Client: The target is a DUF1492 domain-containing protein from Lactobacillales.

Target sequence: MSEAKYLLQKIAFLDAEINSLIREHESVKSTLLKATDYSNEPVATTKRNTSEDKLVKLADKSSDIDLKIDELVDFKIMMGDYINRIEDIKYRIILREHYINGVPFSELPDVSDVIRYSERHLHRLHGEALLAFQEVLKDVS

Starting binder: SAIARALAIARRLAGSGSVRELRDALVAEGLIPDRDRPELQPPPSSPLGREYQRIELRARYVLRQ

Predicted complex (target, then binder):
Amino acid sequence: MSEAKYLLQKIAFLDAEINSLIREHESVKSTLLKATDYSNEPVATTKRNTSEDKLVKLADKSSDIDLKIDELVDFKIMMGDYINRIEDIKYRIILREHYINGVPFSELPDVSDVIRYSERHLHRLHGEALLAFQEVLKDVS
Amino acid sequence: SAIARALAIARRLAGSGSVRELRDALVAEGLIPDRDRPELQPPPSSPLGREYQRIELRARYVLRQ
């Protein structure tokens, strides 16, 4: 996998991480809601400590989500800046819409008349766009 | 806070609302800029531009729930 494709695909990785963190957060929250059930053995101190542990875990997960969203925002800004250095507008639109904005490859002709090409032609242009992005990477290192 | 207001909107739309409906509601509340008004678009790397991106991303993840 080329360096260009690896970096651009990292956006999807960060998005998947954020979704995973959100699902985990909802799981902890759901467990906390179930802890409102009473038990026959009232161990108030243990029950209070367990609730505090779950509240701490819930806050930690929320903070992790915020940090990962900041990472994704930072990364999208950086990738957008690199894409903006590509001379050809067709390549810029293809990379921005597909990787930054998450438009599926099959829907790219629908987002701009500039890239209204057949799927086969878009596939070739995508490869050319990645080569152009690789040239930008050489200049920023 | 702006994020809290955005999340409240997303929760109301969760399960039935679209990303477009969410974005329109966020614009109507002044929480993100209207994309059809380029004069309102801060530089993406500016503090305000980053805040708008965070607001929209946070709201979209809640909408997916």

Consultant: All structures and binding effects here are computed predictions, not measurements.

Client: The first round mutates the binder with S45I+R50F+L57N. What do the old residues touch?

Consultant: Ser45, in a loop, grazes target Ile77. On binder helix 3, Arg50 forms a salt bridge with target Asp74 and rests on Ile77, while Leu57 lies against target Ile69 and Leu72. The modelled interaction gets much weaker, with no reliable pose. Losing a charge pair and a hydrophobic contact could both matter.

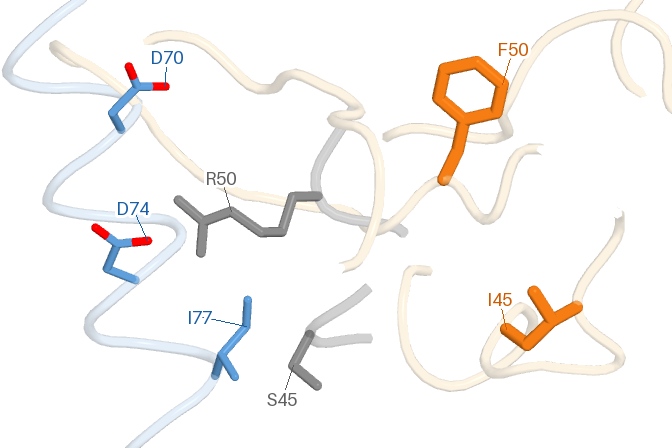
R50F and S45I near target Asp70, Asp74 and Ile77, with old side chains gray, new ones orange and target residues blue. Dashes in these pictures mark polar contacts in a single prediction; the text follows the consensus of the predictions, so the two can differ.

Client: What about P44L+R54V+L57M?

Consultant: Besides Leu57, this replaces loop residue Pro44, which brushes target Ile77, and helix 3's Arg54, which pairs with target Asp70. Predicted binding weakens sharply, and the binder's placement is uncertain. Methionine stays hydrophobic, but valine cannot form a salt bridge, which may contribute.

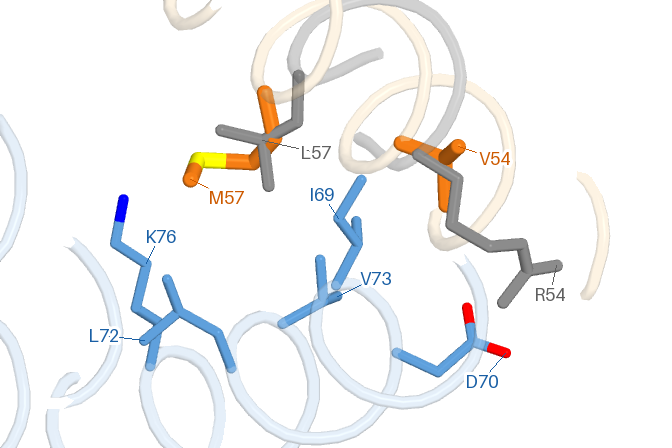
L57M and R54V near target Ile69, Asp70 and Leu72.

Client: And S45N+L57D?

Consultant: Ser45 hardly meets the target, whereas Leu57 covers its Ile69 and Leu72. The result is a far weaker modelled interaction, without a dependable pose. A carboxylate probably suits that hydrophobic patch poorly.

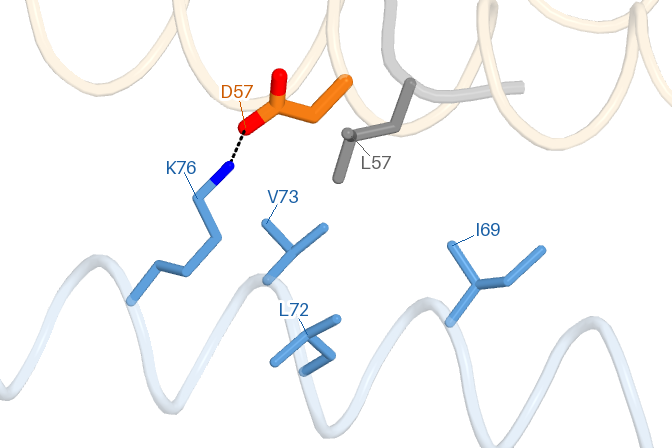
L57D beside target Ile69 and Leu72.

Client: How does R50Y+Q53W+R54L fare?

Consultant: The arginines pair with target Asp74 and Asp70, and binder Gln53, between them, leans on target Val73 and Ile77. The modelled interaction becomes much weaker, and no clear arrangement emerges. Lost charges or tryptophan's bulk could be responsible.

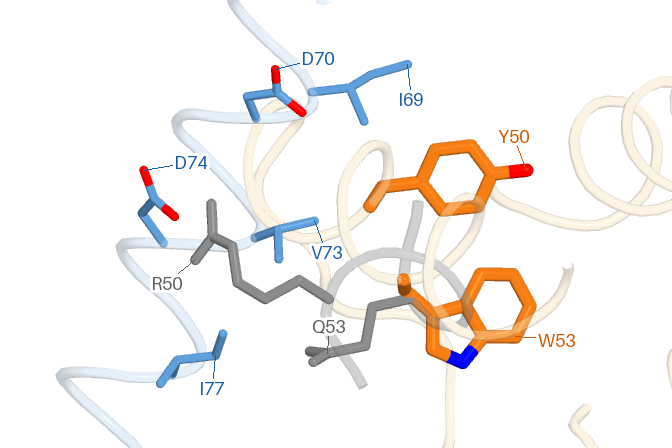
R50Y and Q53W near target Val73, Asp74 and Ile77.

Client: What happens with R54I+R58A?

Consultant: Arg54 bridges to target Asp70; Arg58, one helical turn along, bridges to target Asp66 and touches Ile69. Predicted binding falls steeply, leaving the pose unresolved. This acidic stretch presumably prefers positive partners.

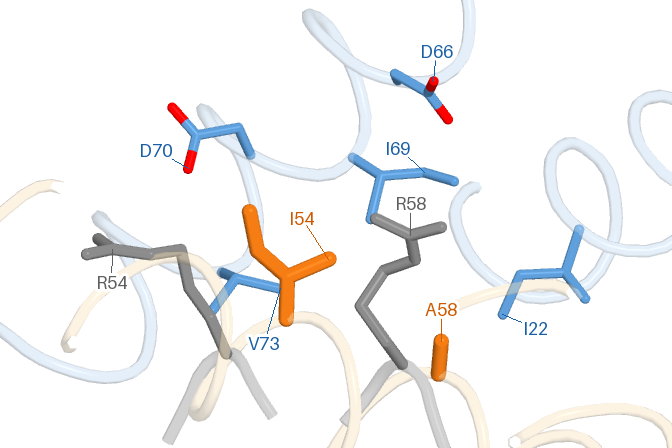
R54I and R58A near target Asp66, Ile69 and Asp70.

Client: Next is R54M+R64Y+Q65L.

Consultant: Arg54 and Arg64 pair with target Asp70 and Asp15 respectively, and Gln65, the binder's tail, touches target Ile22. The modelled interaction weakens, with no trustworthy pose. The missing salt bridges are plausible causes.

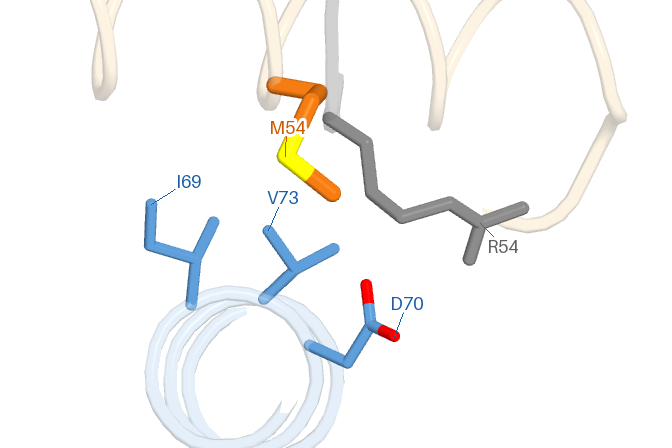
R54M beside target Ile69, Asp70 and Val73.

Client: What does R50S+R58K do?

Consultant: These arginines engage target Asp74 and Asp66. The modelled interaction is weaker, and its geometry uncertain. Serine lacks the charge and reach, while lysine keeps the charge but offers fewer hydrogen bonds; either might matter.

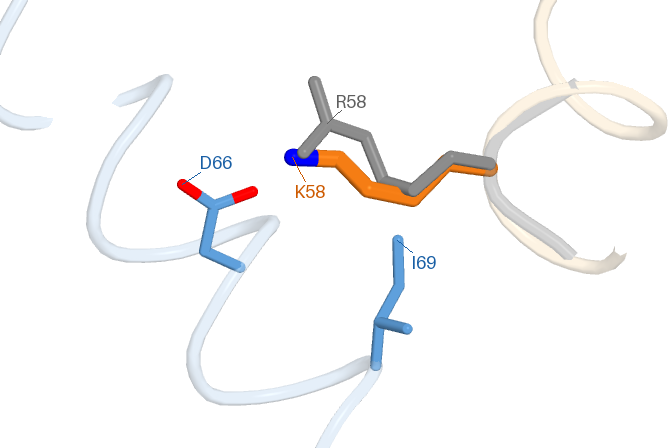
R58K beside target Asp66 and Ile69.

Client: And R54Y+Y61M+R64Q?

Consultant: Both arginines form salt bridges. Tyr61, on helix 3, hydrogen-bonds to target Asp15 and nestles against Ile18, Asn19, Ile22 and Ile69. A much weaker modelled interaction follows, with no settled pose. Removing several polar links together may be too much.

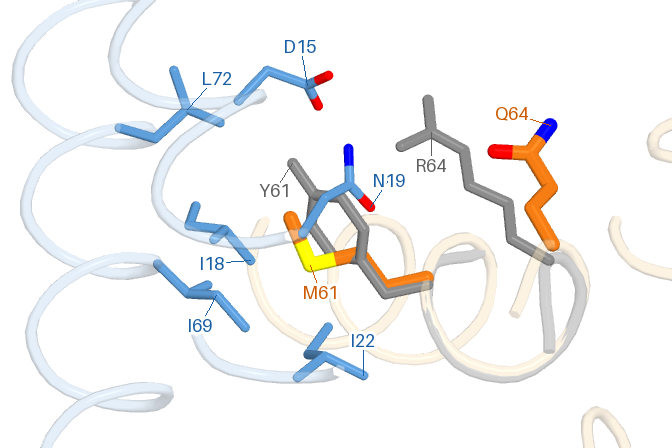
Y61M and R64Q near target Asp15, Ile18 and Asn19.

Client: How about Q53A+Y61Q+V62A?

Consultant: Gln53 touches target Val73 and Ile77, Tyr61 fills the patch by target Asp15, and Val62 has no steady partner. The modelled interaction gets weaker, and the binder cannot be placed reliably. Smaller side chains may leave gaps.

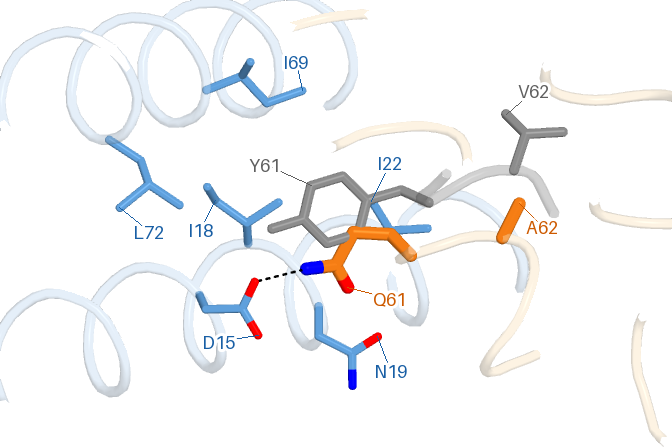
Y61Q and V62A near target Asp15, Asn19 and Ile22.

Client: What comes of P44K+Y61F+R64Q?

Consultant: Pro44 skims target Ile77, while Tyr61 and Arg64 both hold target Asp15. Predicted binding is far weaker, with no convincing pose. Phenylalanine lacks the hydroxyl and glutamine the charge, so Asp15 may go unsatisfied.

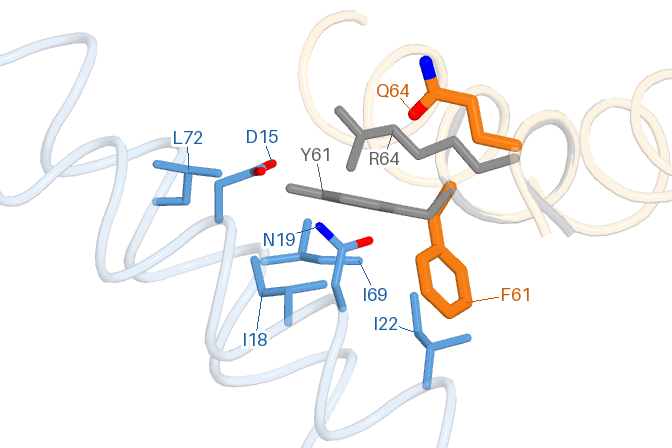
Y61F and R64Q near target Asp15, Ile18 and Asn19.

Client: And P44R+R50K+Q65K?

Consultant: Pro44 and Arg50 sit by target Ile77, with Arg50 also bridging to Asp74; Gln65 meets target Ile22. The modelled interaction weakens, and no firm pose shows why. Extra positive charge is apparently not enough. The starting design is still the template.

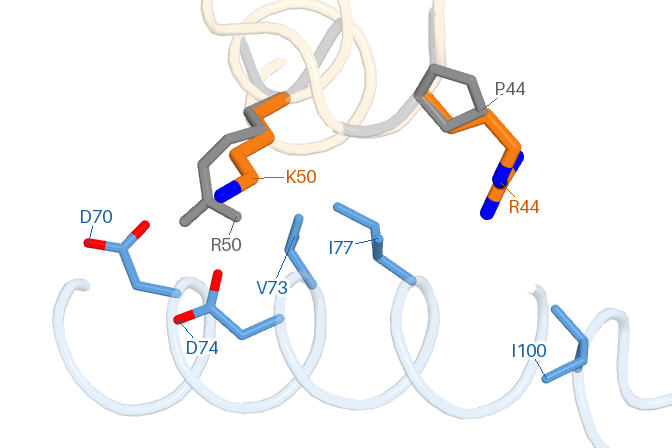
R50K and P44R near target Asp74 and Ile77.

Client: What about Q65L alone?

Consultant: Gln65 rests on target Ile22. The modelled interaction gets stronger, making this the new template. Leu65 keeps that contact and reaches target Arg23 and Glu26, probably through their hydrocarbon stems. The gain comes despite binder Arg11 approaching the like-charged target Lys29.

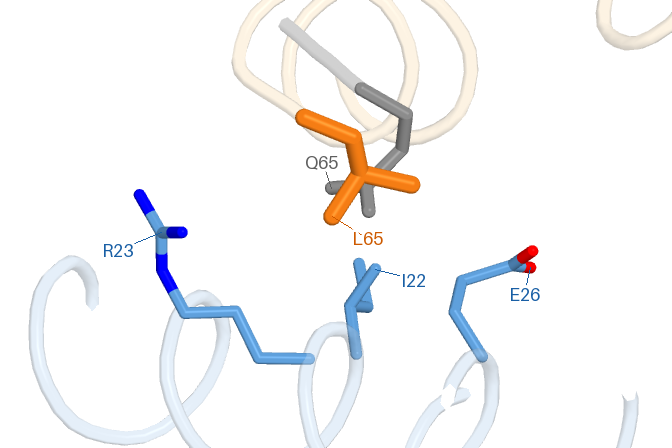
Q65L beside target Ile22, Arg23 and Glu26.

Client: Now P44I+Y61R?

Consultant: Pro44 grazes target Ile77, and Tyr61 bonds to target Asp15 amid Ile18, Asn19 and Ile22. The modelled interaction turns much weaker, with the pose in doubt. Arginine could pair with an aspartate, but may replace the ring's packing poorly.

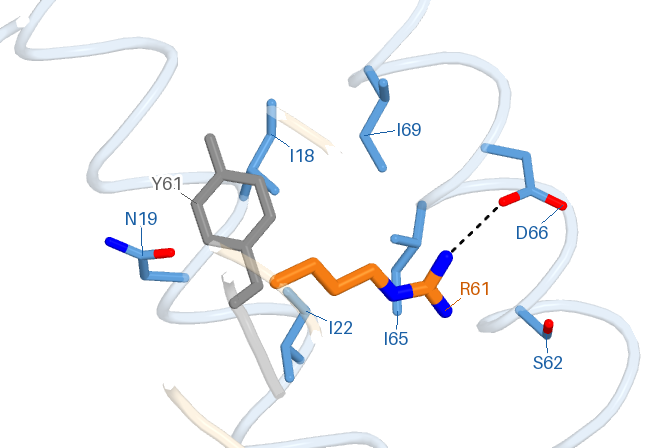
Y61R near target Ile18, Asn19 and Ile22.

Client: And Y61Q by itself?

Consultant: Tyr61 supplies that same hydrogen bond and packing. Predicted binding weakens greatly, with no reliable pose. This isolates the position: the current template seems to depend on tyrosine's broad contact.

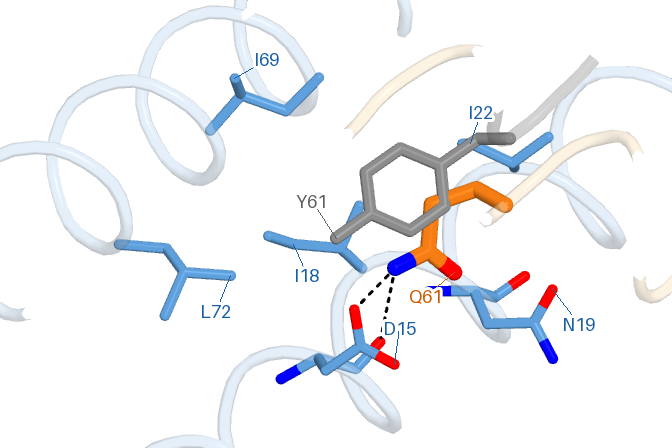
Y61Q near target Asp15, Ile18 and Asn19.

Client: What does A4E+S18T+Q53M give?

Consultant: Ala4 in helix 1 and Ser18 in a loop have no steady target contact; Gln53 now touches only target Val73. The modelled interaction strengthens, and this becomes the template. Met53 spans target Val73, Lys76 and Ile77, a good match for a flexible hydrophobic chain. It is the likeliest contributor, since Glu4 and Thr18 gain no steady partners, but it is not tested alone.

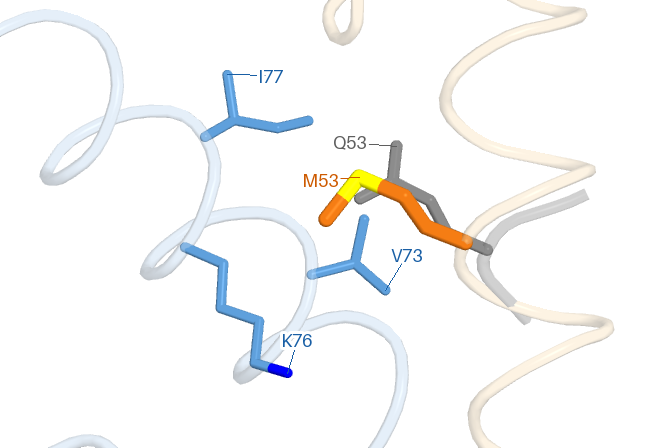
Q53M beside target Val73, Lys76 and Ile77.

Client: How does R20I+L65Q fare?

Consultant: Arg20, on helix 2, has no steady partner, while Leu65 lies on target Ile22 and Glu26. The modelled interaction gets stronger, and both mutations carry forward. Ile20 settles against target Val103, Glu107, Asp110 and Val111, its backbone hydrogen-bonding to Glu107. Binder Thr18 joins in at Glu107, and binder Val19 at Val103 and Pro104. This second patch probably outweighs the losses: Gln65 has no steady contact, and binder Arg64 drops a hydrogen bond to target Asn19.

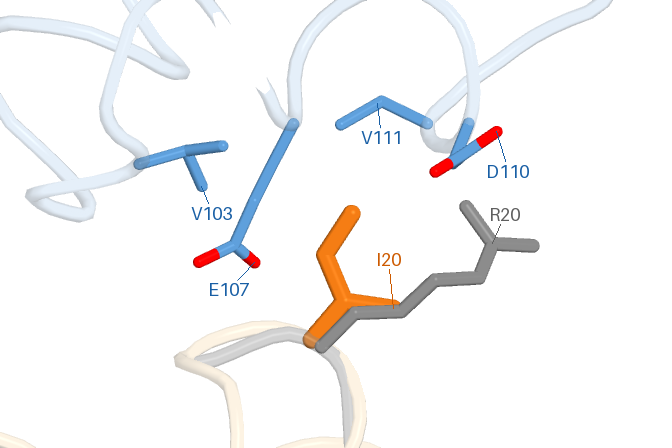
R20I near target Val103, Glu107, Asp110 and Val111.

Client: What about Y61Q+V62A+R64Q?

Consultant: Tyr61 and Arg64 still hold target Asp15, and Val62 has no lasting contact. The outcome is a stronger modelled interaction and a new template. Gln61 hydrogen-bonds to target Asp15, including its backbone, and touches Asn19. Gln64 brushes target Gly102, while Ala62 stays free. Binder Arg60 takes over the Asp15 salt bridge, binder Arg58 moves from target Asp66 and Ile69 to Ile22, and binder Arg50 leaves target Ile77. Y61Q alone weakens predicted binding on an earlier template, so the second patch or the accompanying mutations may be what accommodates it.

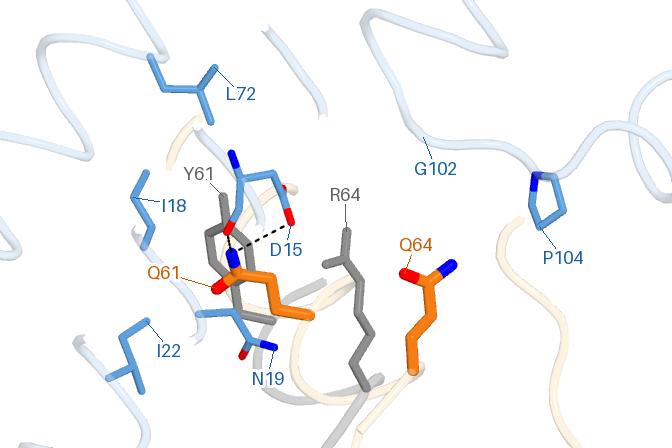
Y61Q and R64Q near target Asp15, Asn19 and Gly102.

Client: And M53F+R54Y?

Consultant: Met53 covers target Val73, Lys76 and Ile77; Arg54 pairs with target Asp70 and lies on Ile69. The modelled interaction gets far weaker, so the template stays. Phe53 keeps only Val73, and Tyr54 meets target Ile22 instead. Binder Leu57 shifts from target Leu72 to Asp15 and Asn19, binder Gln61 loses Asp15, and binder Pro44 settles on target Ile77. The rings and lost charge seem to displace the helix.

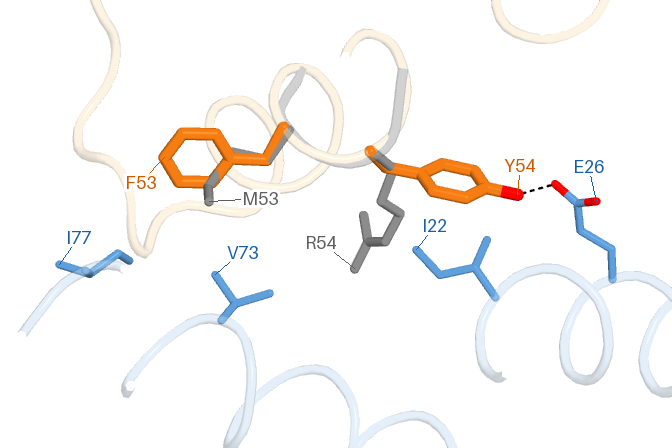
M53F and R54Y with target Ile22, Val73 and Ile77.

Client: Which design comes out best overall?

Consultant: The template from round 17, carrying A4E+S18T+R20I+Q53M+Y61Q+V62A+R64Q. Its modelled interaction is far stronger than the starting design's, and its interface is predicted with confidence.

Final binder: SAIERALAIARRLAGSGTVIELRDALVAEGLIPDRDRPELQPPPSSPLGREYMRIELRARQALQQ

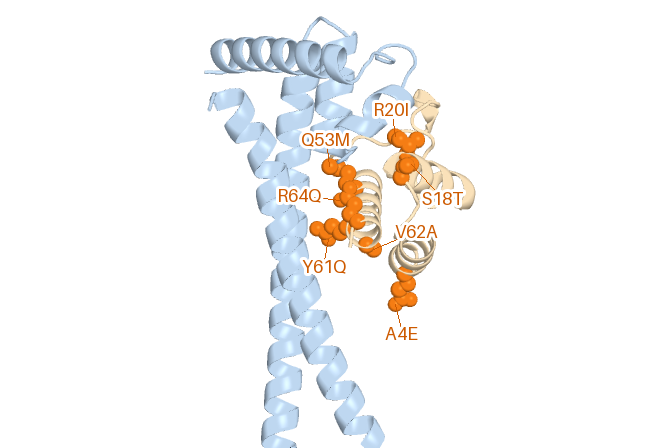
The whole final complex, with the target pale blue, the binder pale orange and side chains that differ from the start as orange spheres.

Client: What does this target want from a binder?

Consultant: The predictions favor hydrophobic packing flanked by arginines. On binder helix 3, Arg50 and Arg54 meet target Asp74 and Asp70, Met53 covers target Val73, Lys76 and Ile77, and Leu57 fits against target Ile18 and Leu72. Binder Arg58 rests on target Ile22. Target Asp15 takes a positive partner and a hydrogen-bond donor, here binder Arg60 and Gln61.

They also favor a second patch, with aliphatic binder Val19 and Ile20 around target Val103 and their backbones bonded to Glu107. Binder Arg23 pairs with target Glu97, and binder Arg35 hydrogen-bonds to target Asn101.

They disfavor replacing binder Arg50 or Arg54, aromatic rings at 53 and polar residues at 57, though all that evidence comes from combined mutations. Avoid removing Tyr61 without support elsewhere: glutamine there is favored only in the later setting.